The target is an Asp23/Gls24 family envelope stress response protein from the Terrabacteria group, possibly a single domain of it. Its site spans a helix, a strand and a tryptophan-bearing loop, and the binder is a 121-residue nanobody.

Target sequence: MVIAPRVLEVITGIAAAKVDGVHSLQNKRVADSWSKTSLNKGVYLETDDEGQVTADIYVYLEYGVNVPAVSMDIQRAVKTAVYNYAEVQVAAVNIHVS

Starting binder: QVQLQESGGGLVQAGGSLRLSCAASGRTDGIEKMGWFRQAPGTEREFVAAIEWSSERTYYADSVKGRFTISIDKAKNTVYLQMNSLKPEDTAVYYCAAKLVLEYGITKTYWGQGTQVTVSS

The two are predicted to dock like this:
Amino acid sequence: MVIAPRVLEVITGIAAAKVDGVHSLQNKRVADSWSKTSLNKGVYLETDDEGQVTADIYVYLEYGVNVPAVSMDIQRAVKTAVYNYAEVQVAAVNIHVS
Amino acid sequence: QVQLQESGGGLVQAGGSLRLSCAASGRTDGIEKMGWFRQAPGTEREFVAAIEWSSERTYYADSVKGRFTISIDKAKNTVYLQMNSLKPEDTAVYYCAAKLVLEYGITKTYWGQGTQVTVSS
Repeated sequence: MVIAPRVLEVITGIAAAKVDGVHSLQNKRVADSWSKTSLNKGVYLETDDEGQVTADIYVYLEYGVNVPAVSMDIQRAVKTAVYNYAEVQVAAVNIHVS
Repeated sequence: QVQLQESGGGLVQAGGSLRLSCAASGRTDGIEKMGWFRQAPGTEREFVAAIEWSSERTYYADSVKGRFTISIDKAKNTVYLQMNSLKPEDTAVYYCAAKLVLEYGITKTYWGQGTQVTVSS
């Protein structure tokens, strides 16, 4: 079995999708194709020159949820999952709600 | 570590053409895509064109479709931007970019220093 090169995108997507109030992940609408490299819909992980990792997560939420609260739950779940798997500390988790 | 070196910028009259080149050197394993962005004074850096390294699939901003063509030479780790039918609005510093896939699939974008393109009326 070969480990997929984008395993963190998968782990991040599962963690986000399990949060109470999340309906599903979404494909990012593309204004350009620079960001569209994920094997899993709606999850993008990138590092900068300083080694800080940023996650961008695109979700549909359940109708009527507390958006700030669900977003914070997603941020916590994602940071925890990525750290547990890869010992990578995610500096920012950006939640994009449609 | 990847280094990007742009060349080919300059001054050209409207309607003219220029060809930009960007050579990647250093640790070039894992290049997923390369592309071009541009920035005019007082504006934000904007996407121009990109090419996926493996598939060679191309993408263009609407403002340059039909006038600009992106291509690569994999043997030289070089991306090109052929710019035809240039307009004064195309005046900007053009930046080469390379997106690499790192450990666990986290990506990183590397930037060149930029090359000036000036289109006079």

Numbering is sequential along each chain, not by an antibody scheme. All structures and outcomes here come from computation rather than experiment.

Initially, the binder's Lys33, Phe37, Ala50, Ala97, Lys99 and Thr109 surround target Trp34, while its CDR3 loop runs alongside target Leu45 to Thr47. Each round makes substitutions in the incumbent, the best design so far.

Round 1 changes CDR3 glycine 105, which grazes target Arg6, Glu9 and Leu45, to phenylalanine. Were the binder to take on this substitution, the predicted result would be a loss of binding, so it is dropped. No reliable pose emerges, perhaps because the ring lacks room or the loop needs glycine's flexibility.

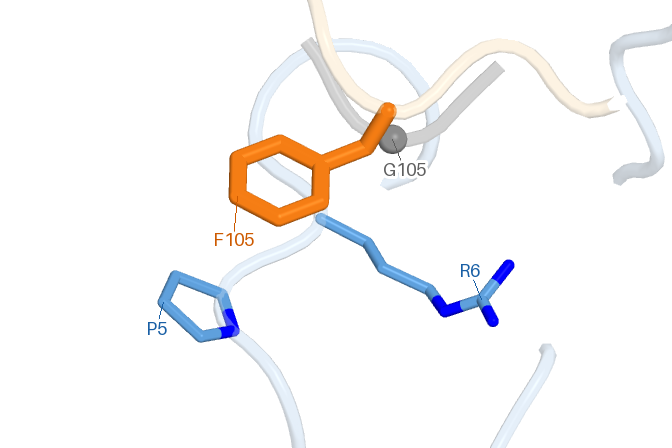
Glycine 105 to phenylalanine near target Pro5 and Arg6, with the old side chain gray, the new one orange and target residues blue. These views use one predicted model apiece and draw its polar contacts as dashes; the text follows the consensus of the predictions, so the two can differ.

Round 2 changes CDR1 lysine 33 to leucine and CDR2 alanine 50 to tyrosine. Both original residues contact target Trp34, and the lysine hydrogen-bonds to the backbone there and at Ser33. Introduced into the incumbent, the pair produces a predicted gain in binding and is kept. Leu33 lies against target Trp34, Ser35 and Lys36, while Tyr50 meets Trp34 and hydrogen-bonds to Ser33 and the Ser35 backbone. Fuller coverage of this loop probably helps, though the individual contributions are unresolved.

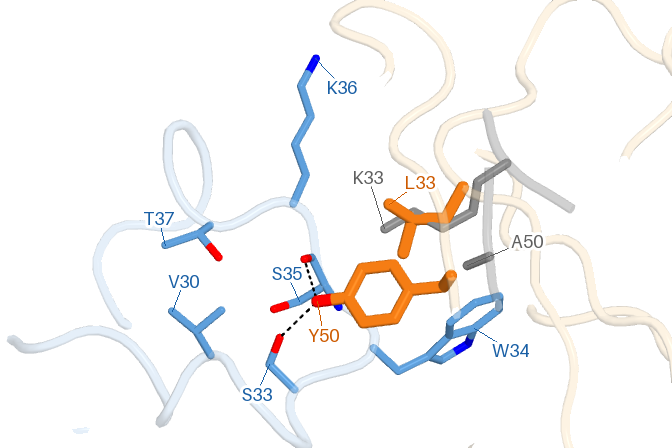
Lysine 33 to leucine and alanine 50 to tyrosine, with target Val30 and Ser33 to Thr37.

Round 3 changes CDR3 valine 101, in marginal contact with target Arg6, to isoleucine. Following this substitution, the binder is expected to bind less tightly, and valine stays. Isoleucine reaches Arg6 no better. Elsewhere, contacts with target Ser35 are lost and binder Arg57 approaches the like-charged target Arg29, which may explain the decline.

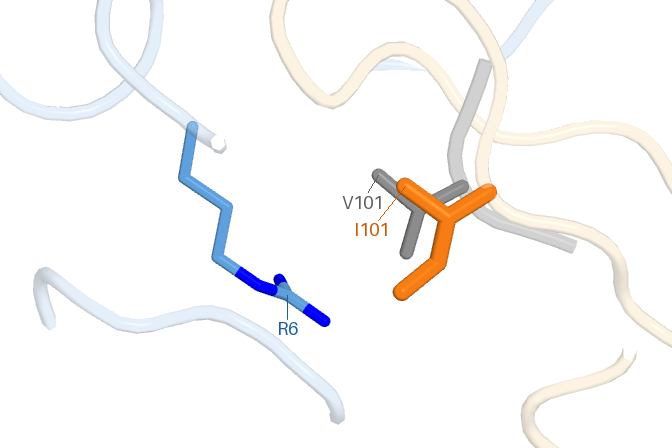
Valine 101 to isoleucine beside target Arg6.

Round 4 changes glutamate 32 to arginine, tyrosine 50 to valine and tyrosine 104 to phenylalanine. These residues respectively form a salt bridge with target Arg6, cover the Trp34 loop, and contact Leu8, Tyr85 and Ala86. In a word, the prediction is worse, and by a wide margin. The discarded variant has no dependable pose. Charge repulsion from Arg6 and lost loop coverage are both plausible causes.

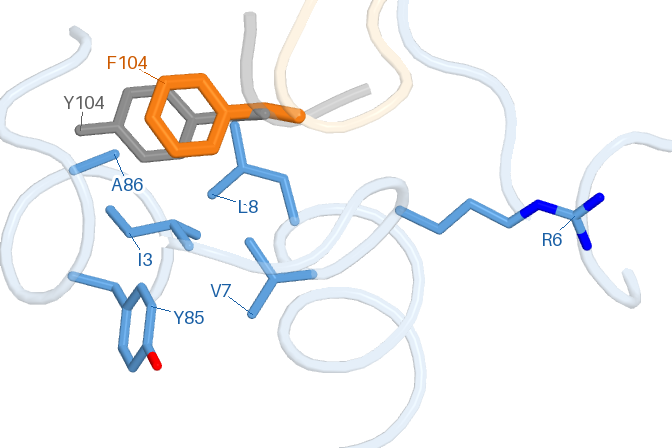
Tyrosine 104 to phenylalanine, with target Ile3, Arg6 to Leu8, Tyr85 and Ala86.

Round 5 changes CDR2 glutamate 52, which rests against target Lys36, to aspartate, and CDR3 threonine 109, which touches and hydrogen-bonds to target Trp34, to leucine. Adopting both would bring a large predicted loss of binding, so neither is retained. The complex is not modelled with confidence. Aspartate may fall short, or leucine may crowd the tryptophan.

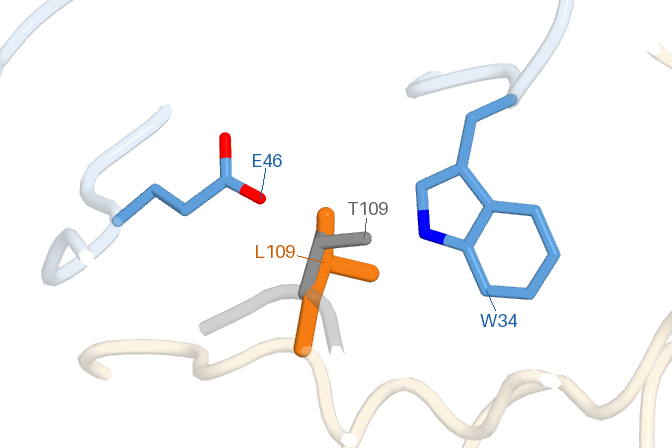
Threonine 109 to leucine near target Trp34 and Glu46.

Round 6 changes glycine 105, still only brushing target Arg6, Glu9 and Leu45, to isoleucine. In the incumbent, this produces a large predicted loss in binding, and glycine remains. As with phenylalanine, no credible pose is found, suggesting that the position tolerates little bulk.

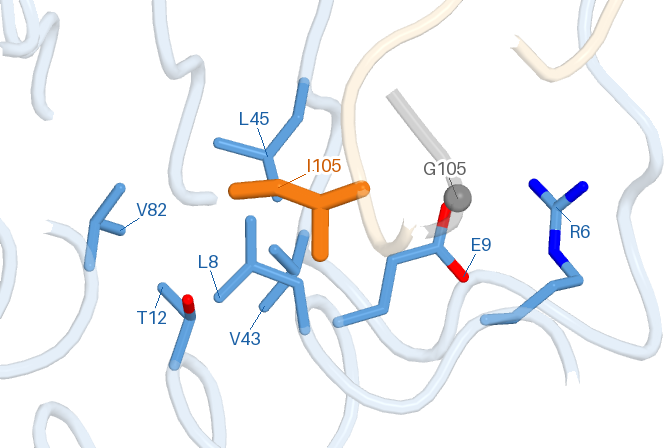
Glycine 105 to isoleucine, laid onto the earlier design's pose, with target residues including Arg6, Leu8, Glu9 and Leu45.

Round 7 changes threonine 107 to arginine and lysine 108 to asparagine in CDR3. The threonine pairs backbone to backbone with target Leu45 and Thr47, and the lysine forms a salt bridge with Asp49. With these substitutions, the binder is expected to bind far less tightly, and both are rejected. Its placement is uncertain. Asparagine cannot keep the salt bridge, and arginine may be repelled by target Arg6.

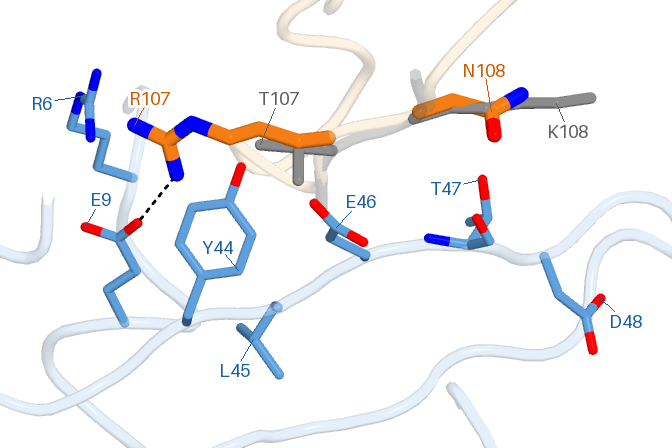
Threonine 107 to arginine and lysine 108 to asparagine, with target Arg6, Glu9 and Tyr44 to Asp48.

Round 8 changes threonine 107 to phenylalanine. Besides its backbone pairing, the threonine has a side-chain hydrogen bond to the target Leu45 backbone. The computed verdict is better, and the variant becomes the incumbent. Phe107 gives up that bond but keeps the pairing, and its ring lies against target Arg6, Ser38, Tyr44 and Glu46. It probably fills a surface that threonine leaves uncovered.

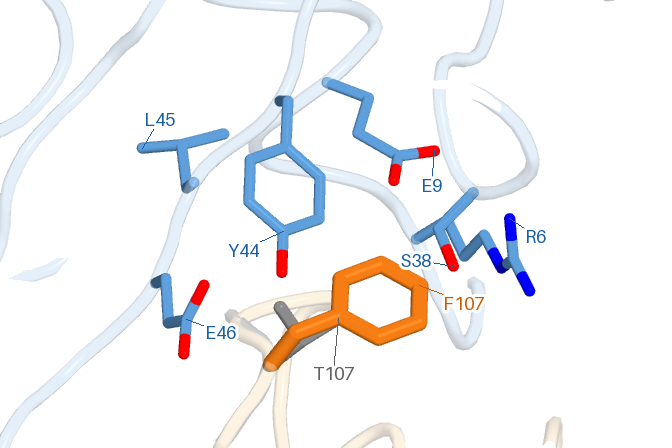
Threonine 107 to phenylalanine among target Arg6, Glu9, Ser38 and Tyr44 to Glu46.

Round 9 changes phenylalanine 107, with those four ring contacts, to glutamate. Were the binder to accept this substitution, the modelled result would be a large loss of binding, so it is set aside. No convincing pose remains. Glutamate removes the aromatic surface and would put negative charge near target Glu9 and Glu46, which Arg6 apparently cannot offset.

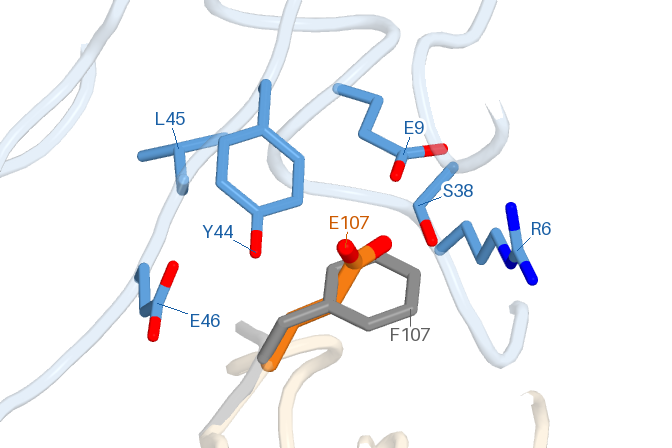
Phenylalanine 107 to glutamate, laid onto the earlier design's pose, with target Arg6, Glu9, Ser38 and Tyr44 to Glu46.

Round 10 changes leucine 33, now against target Trp34 and Thr37, to alanine, and returns phenylalanine 107, against Arg6 and Tyr44, to threonine. Together they produce a large predicted loss in binding and are discarded. Ala33 touches only Trp34, and Thr107 keeps the strand pairing without the ring contacts. Round 8 implicates the missing ring, while alanine's share is unknown.

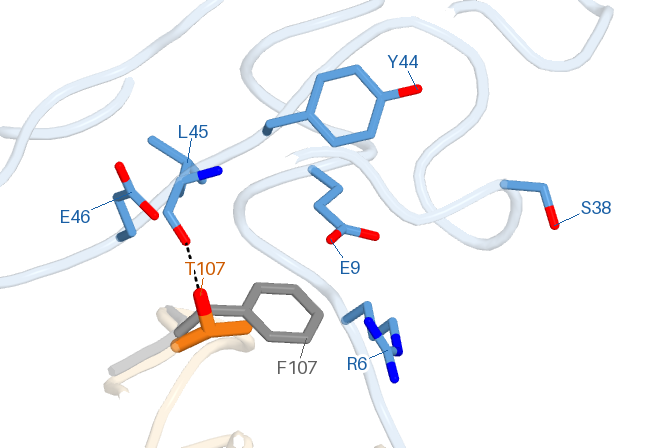
Phenylalanine 107 to threonine, with target Arg6, Glu9, Ser38 and Tyr44 to Glu46.

Round 11 changes tyrosine 59 to leucine, leucine 102 to asparagine and isoleucine 106 to tyrosine. The first contacts target Ala31 and Asp32, the second skims Pro5 and Thr47, and the third nestles among Leu8, Leu45 to Thr47 and Val88. Afterward, the binder is expected to bind far less tightly, and the incumbent stands. No pose is well supported. Tyrosine may be too large for the mostly nonpolar recess at 106, though the other substitutions could contribute.

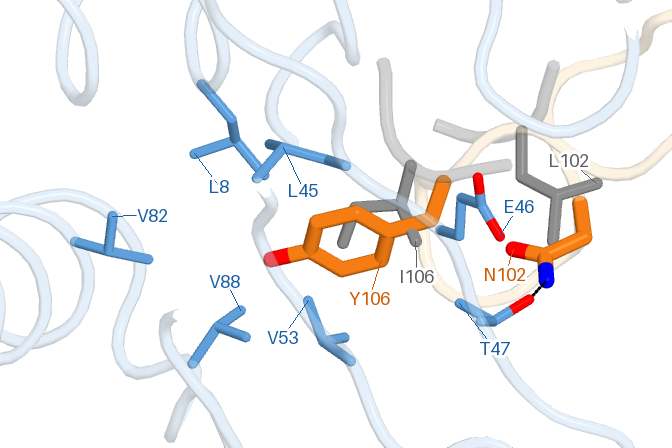
Isoleucine 106 to tyrosine and leucine 102 to asparagine, with target residues including Leu8, Leu45, Val53 and Val88.

Round 12 changes tyrosine 50 to alanine, serine 54 to arginine and phenylalanine 107 to threonine. The tyrosine contacts target Ala31, Ser33, Trp34 and Thr37, the serine has no lasting contact, and the phenylalanine covers Arg6 and Tyr44. The prediction, in short, is much worse, and nothing is carried forward. Ala50 retains only Trp34, Arg54 finds no steady partner, and Thr107 lacks the ring contacts. Removing two aromatic surfaces is the likely cost.

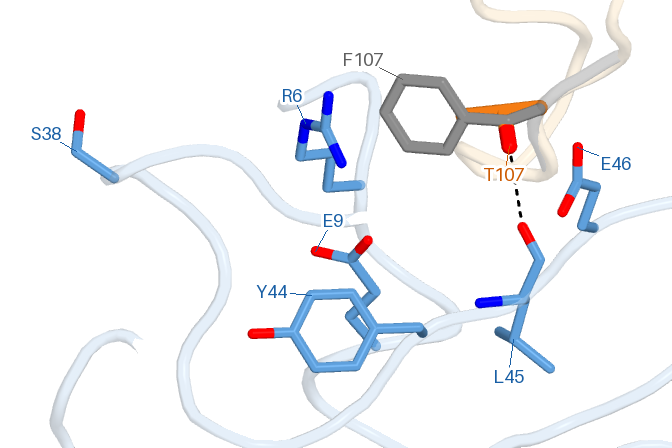
Phenylalanine 107 to threonine beside target Arg6, Glu9, Ser38 and Tyr44 to Glu46.

Round 13 changes tyrosine 104 to glycine, isoleucine 106 to serine and threonine 109 to aspartate. The tyrosine lies on target Val7 and Leu8, the isoleucine occupies the recess beside Leu8, and the threonine hydrogen-bonds to Glu46. Taking on all three would cause a large predicted loss of binding, so they are dropped. The variant has no trustworthy pose, plausibly because it strips away nonpolar contact and sets an acid beside Glu46.

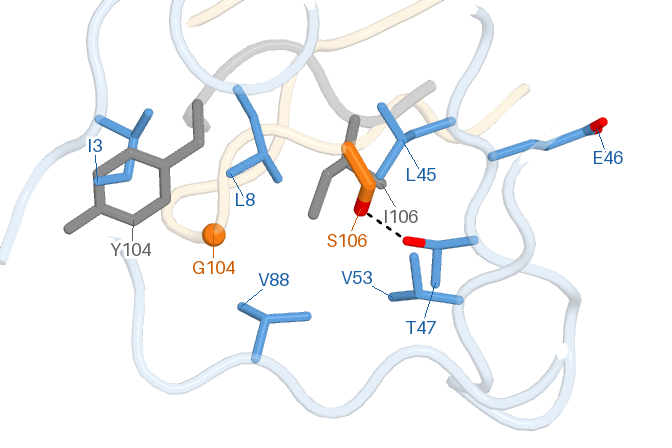
Isoleucine 106 to serine and tyrosine 104 to glycine, with target residues including Ile3, Leu8, Leu45 and Val88.

Round 14 changes glutamate 52 to aspartate, leucine 102 to arginine and isoleucine 106 to asparagine. The glutamate now forms a salt bridge with target Arg29, the leucine lightly touches Pro5 and Thr47, and the isoleucine sits against Leu8 and Val88. Introduced together, they produce a large computed loss in binding and are rejected. The pose is again unresolved. A polar amide probably suits the recess poorly, but its effect is not isolated.

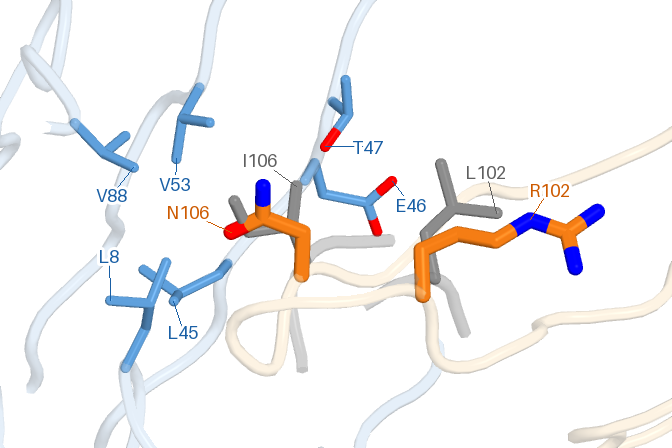
Isoleucine 106 to asparagine and leucine 102 to arginine, with target Leu8, Leu45 to Thr47, Val53 and Val88.

Round 15 changes CDR3 lysine 99 to threonine. The lysine lies along target Trp34 and Tyr44 and hydrogen-bonds to the Trp34 backbone. Following this substitution, the binder is expected to bind far less tightly, and lysine stays. Thr99 hydrogen-bonds to Trp34 but no longer packs against either ring, and binder Phe107 loses target Ser38. Lysine's length appears necessary to span the loop and strand.

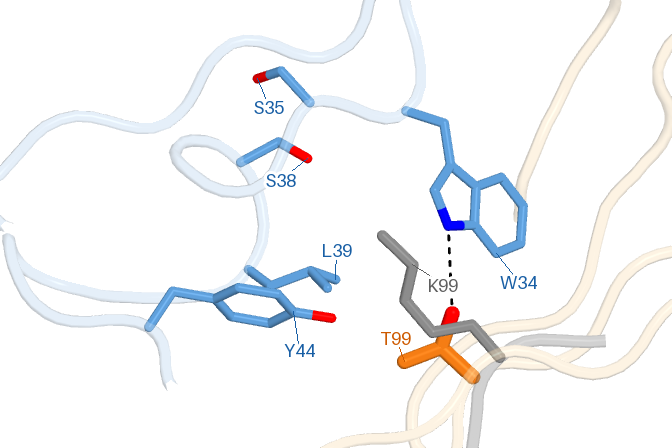
Lysine 99 to threonine, with target Trp34, Ser35, Ser38, Leu39 and Tyr44.

Round 16 changes glycine 30 to serine, valine 101 to leucine and threonine 109 to valine. The glycine has no stable contact, the valine grazes target Arg6, and the threonine hydrogen-bonds to Glu46. The predicted outcome, in a word, is better, and all three are kept. Ser30 remains unengaged, Leu101 rests on Arg6, and Val109 trades the Glu46 bonds for contact with Trp34. Binder Lys99 gains a hydrogen bond to target Ser38, while binder Glu32 loses its Arg6 salt bridge. Added nonpolar contact may outweigh the lost polar bonds, though no single substitution can be credited.

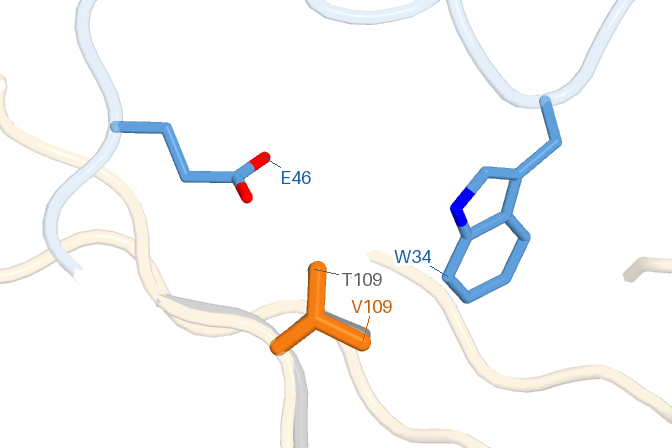
Threonine 109 to valine near target Trp34 and Glu46.

Round 17 changes leucine 33 to glutamate and tyrosine 50 to arginine. Both original residues contact target Trp34 and Thr37, and the tyrosine also reaches Ala31 and Ser33. Were the binder to take on this pair, the predicted result would be a large loss of binding, so it is discarded. No reliable pose is obtained, possibly because two charges would be partly buried around the tryptophan.

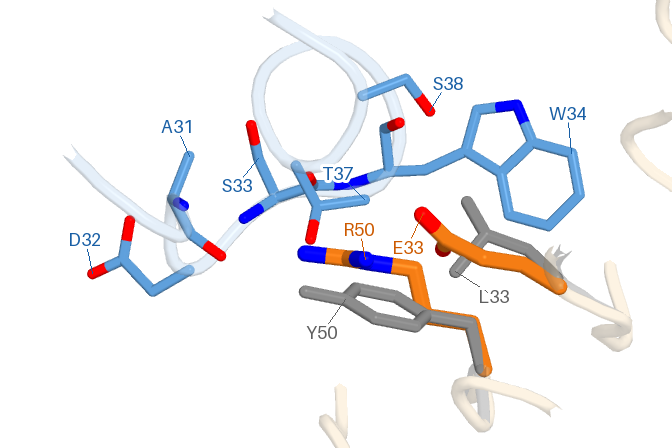
Tyrosine 50 to arginine and leucine 33 to glutamate, laid onto the earlier design's pose, with target Ala31 to Trp34, Thr37 and Ser38.

Round 18 changes phenylalanine 107, which lies against target Arg6, Ser38 and Tyr44, to isoleucine. Placed in the incumbent, this produces a large predicted loss in binding, and phenylalanine is retained. The binder cannot be placed with confidence. Hydrophobicity alone seems insufficient here, and the ring's flat shape probably matters.

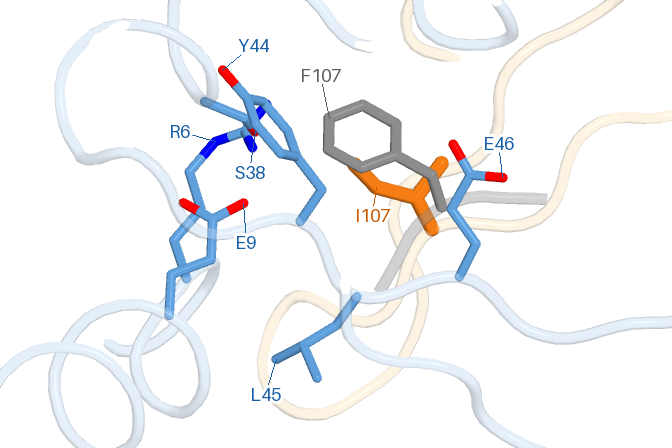
Phenylalanine 107 to isoleucine, with target Arg6, Glu9, Ser38 and Tyr44 to Glu46.

The best design overall is that of round 16, carrying Ser30, Leu33, Tyr50, Leu101, Phe107 and Val109. It is predicted to bind far better than the starting nanobody, with moderate confidence in the modelled interface.

Final binder: QVQLQESGGGLVQAGGSLRLSCAASGRTDSIELMGWFRQAPGTEREFVAYIEWSSERTYYADSVKGRFTISIDKAKNTVYLQMNSLKPEDTAVYYCAAKLLLEYGIFKVYWGQGTQVTVSS

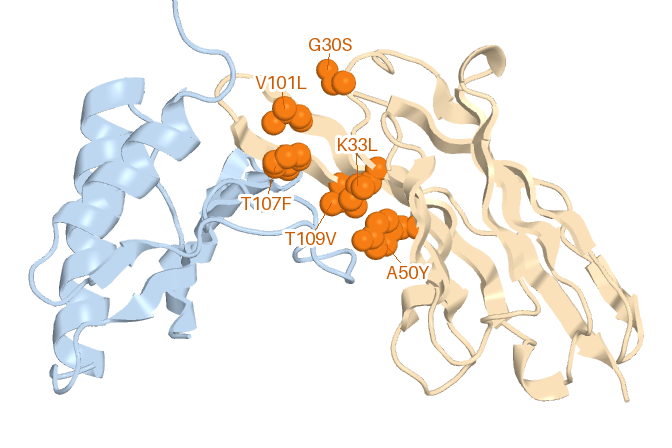
The whole final complex, with the target pale blue, the binder pale orange and side chains that differ from the start as orange spheres.

The predictions favor a binder that encloses target Trp34 and pairs its CDR3 backbone with target Leu45 and Thr47. The enclosure is largely nonpolar, built from binder Leu33, Phe37, Phe47, Tyr50, Ala97 and Val109, with the long Lys99 reaching across to target Tyr44. The clearest single-substitution evidence supports that lysine, glycine at 105, and an aromatic ring at 107 against target Arg6, Ser38 and Tyr44.

Combined substitutions suggest, less firmly, keeping binder Tyr104 and the aliphatic Ile106 against target Leu8, Leu101 on Arg6, and Lys108 opposite Asp49. The predictions disfavor bulk at 105, a short side chain at 99, isoleucine at 101, and threonine, glutamate or isoleucine in place of Phe107. More tentatively, they argue against charges at 33 and 50 and against polar or oversized residues at 106.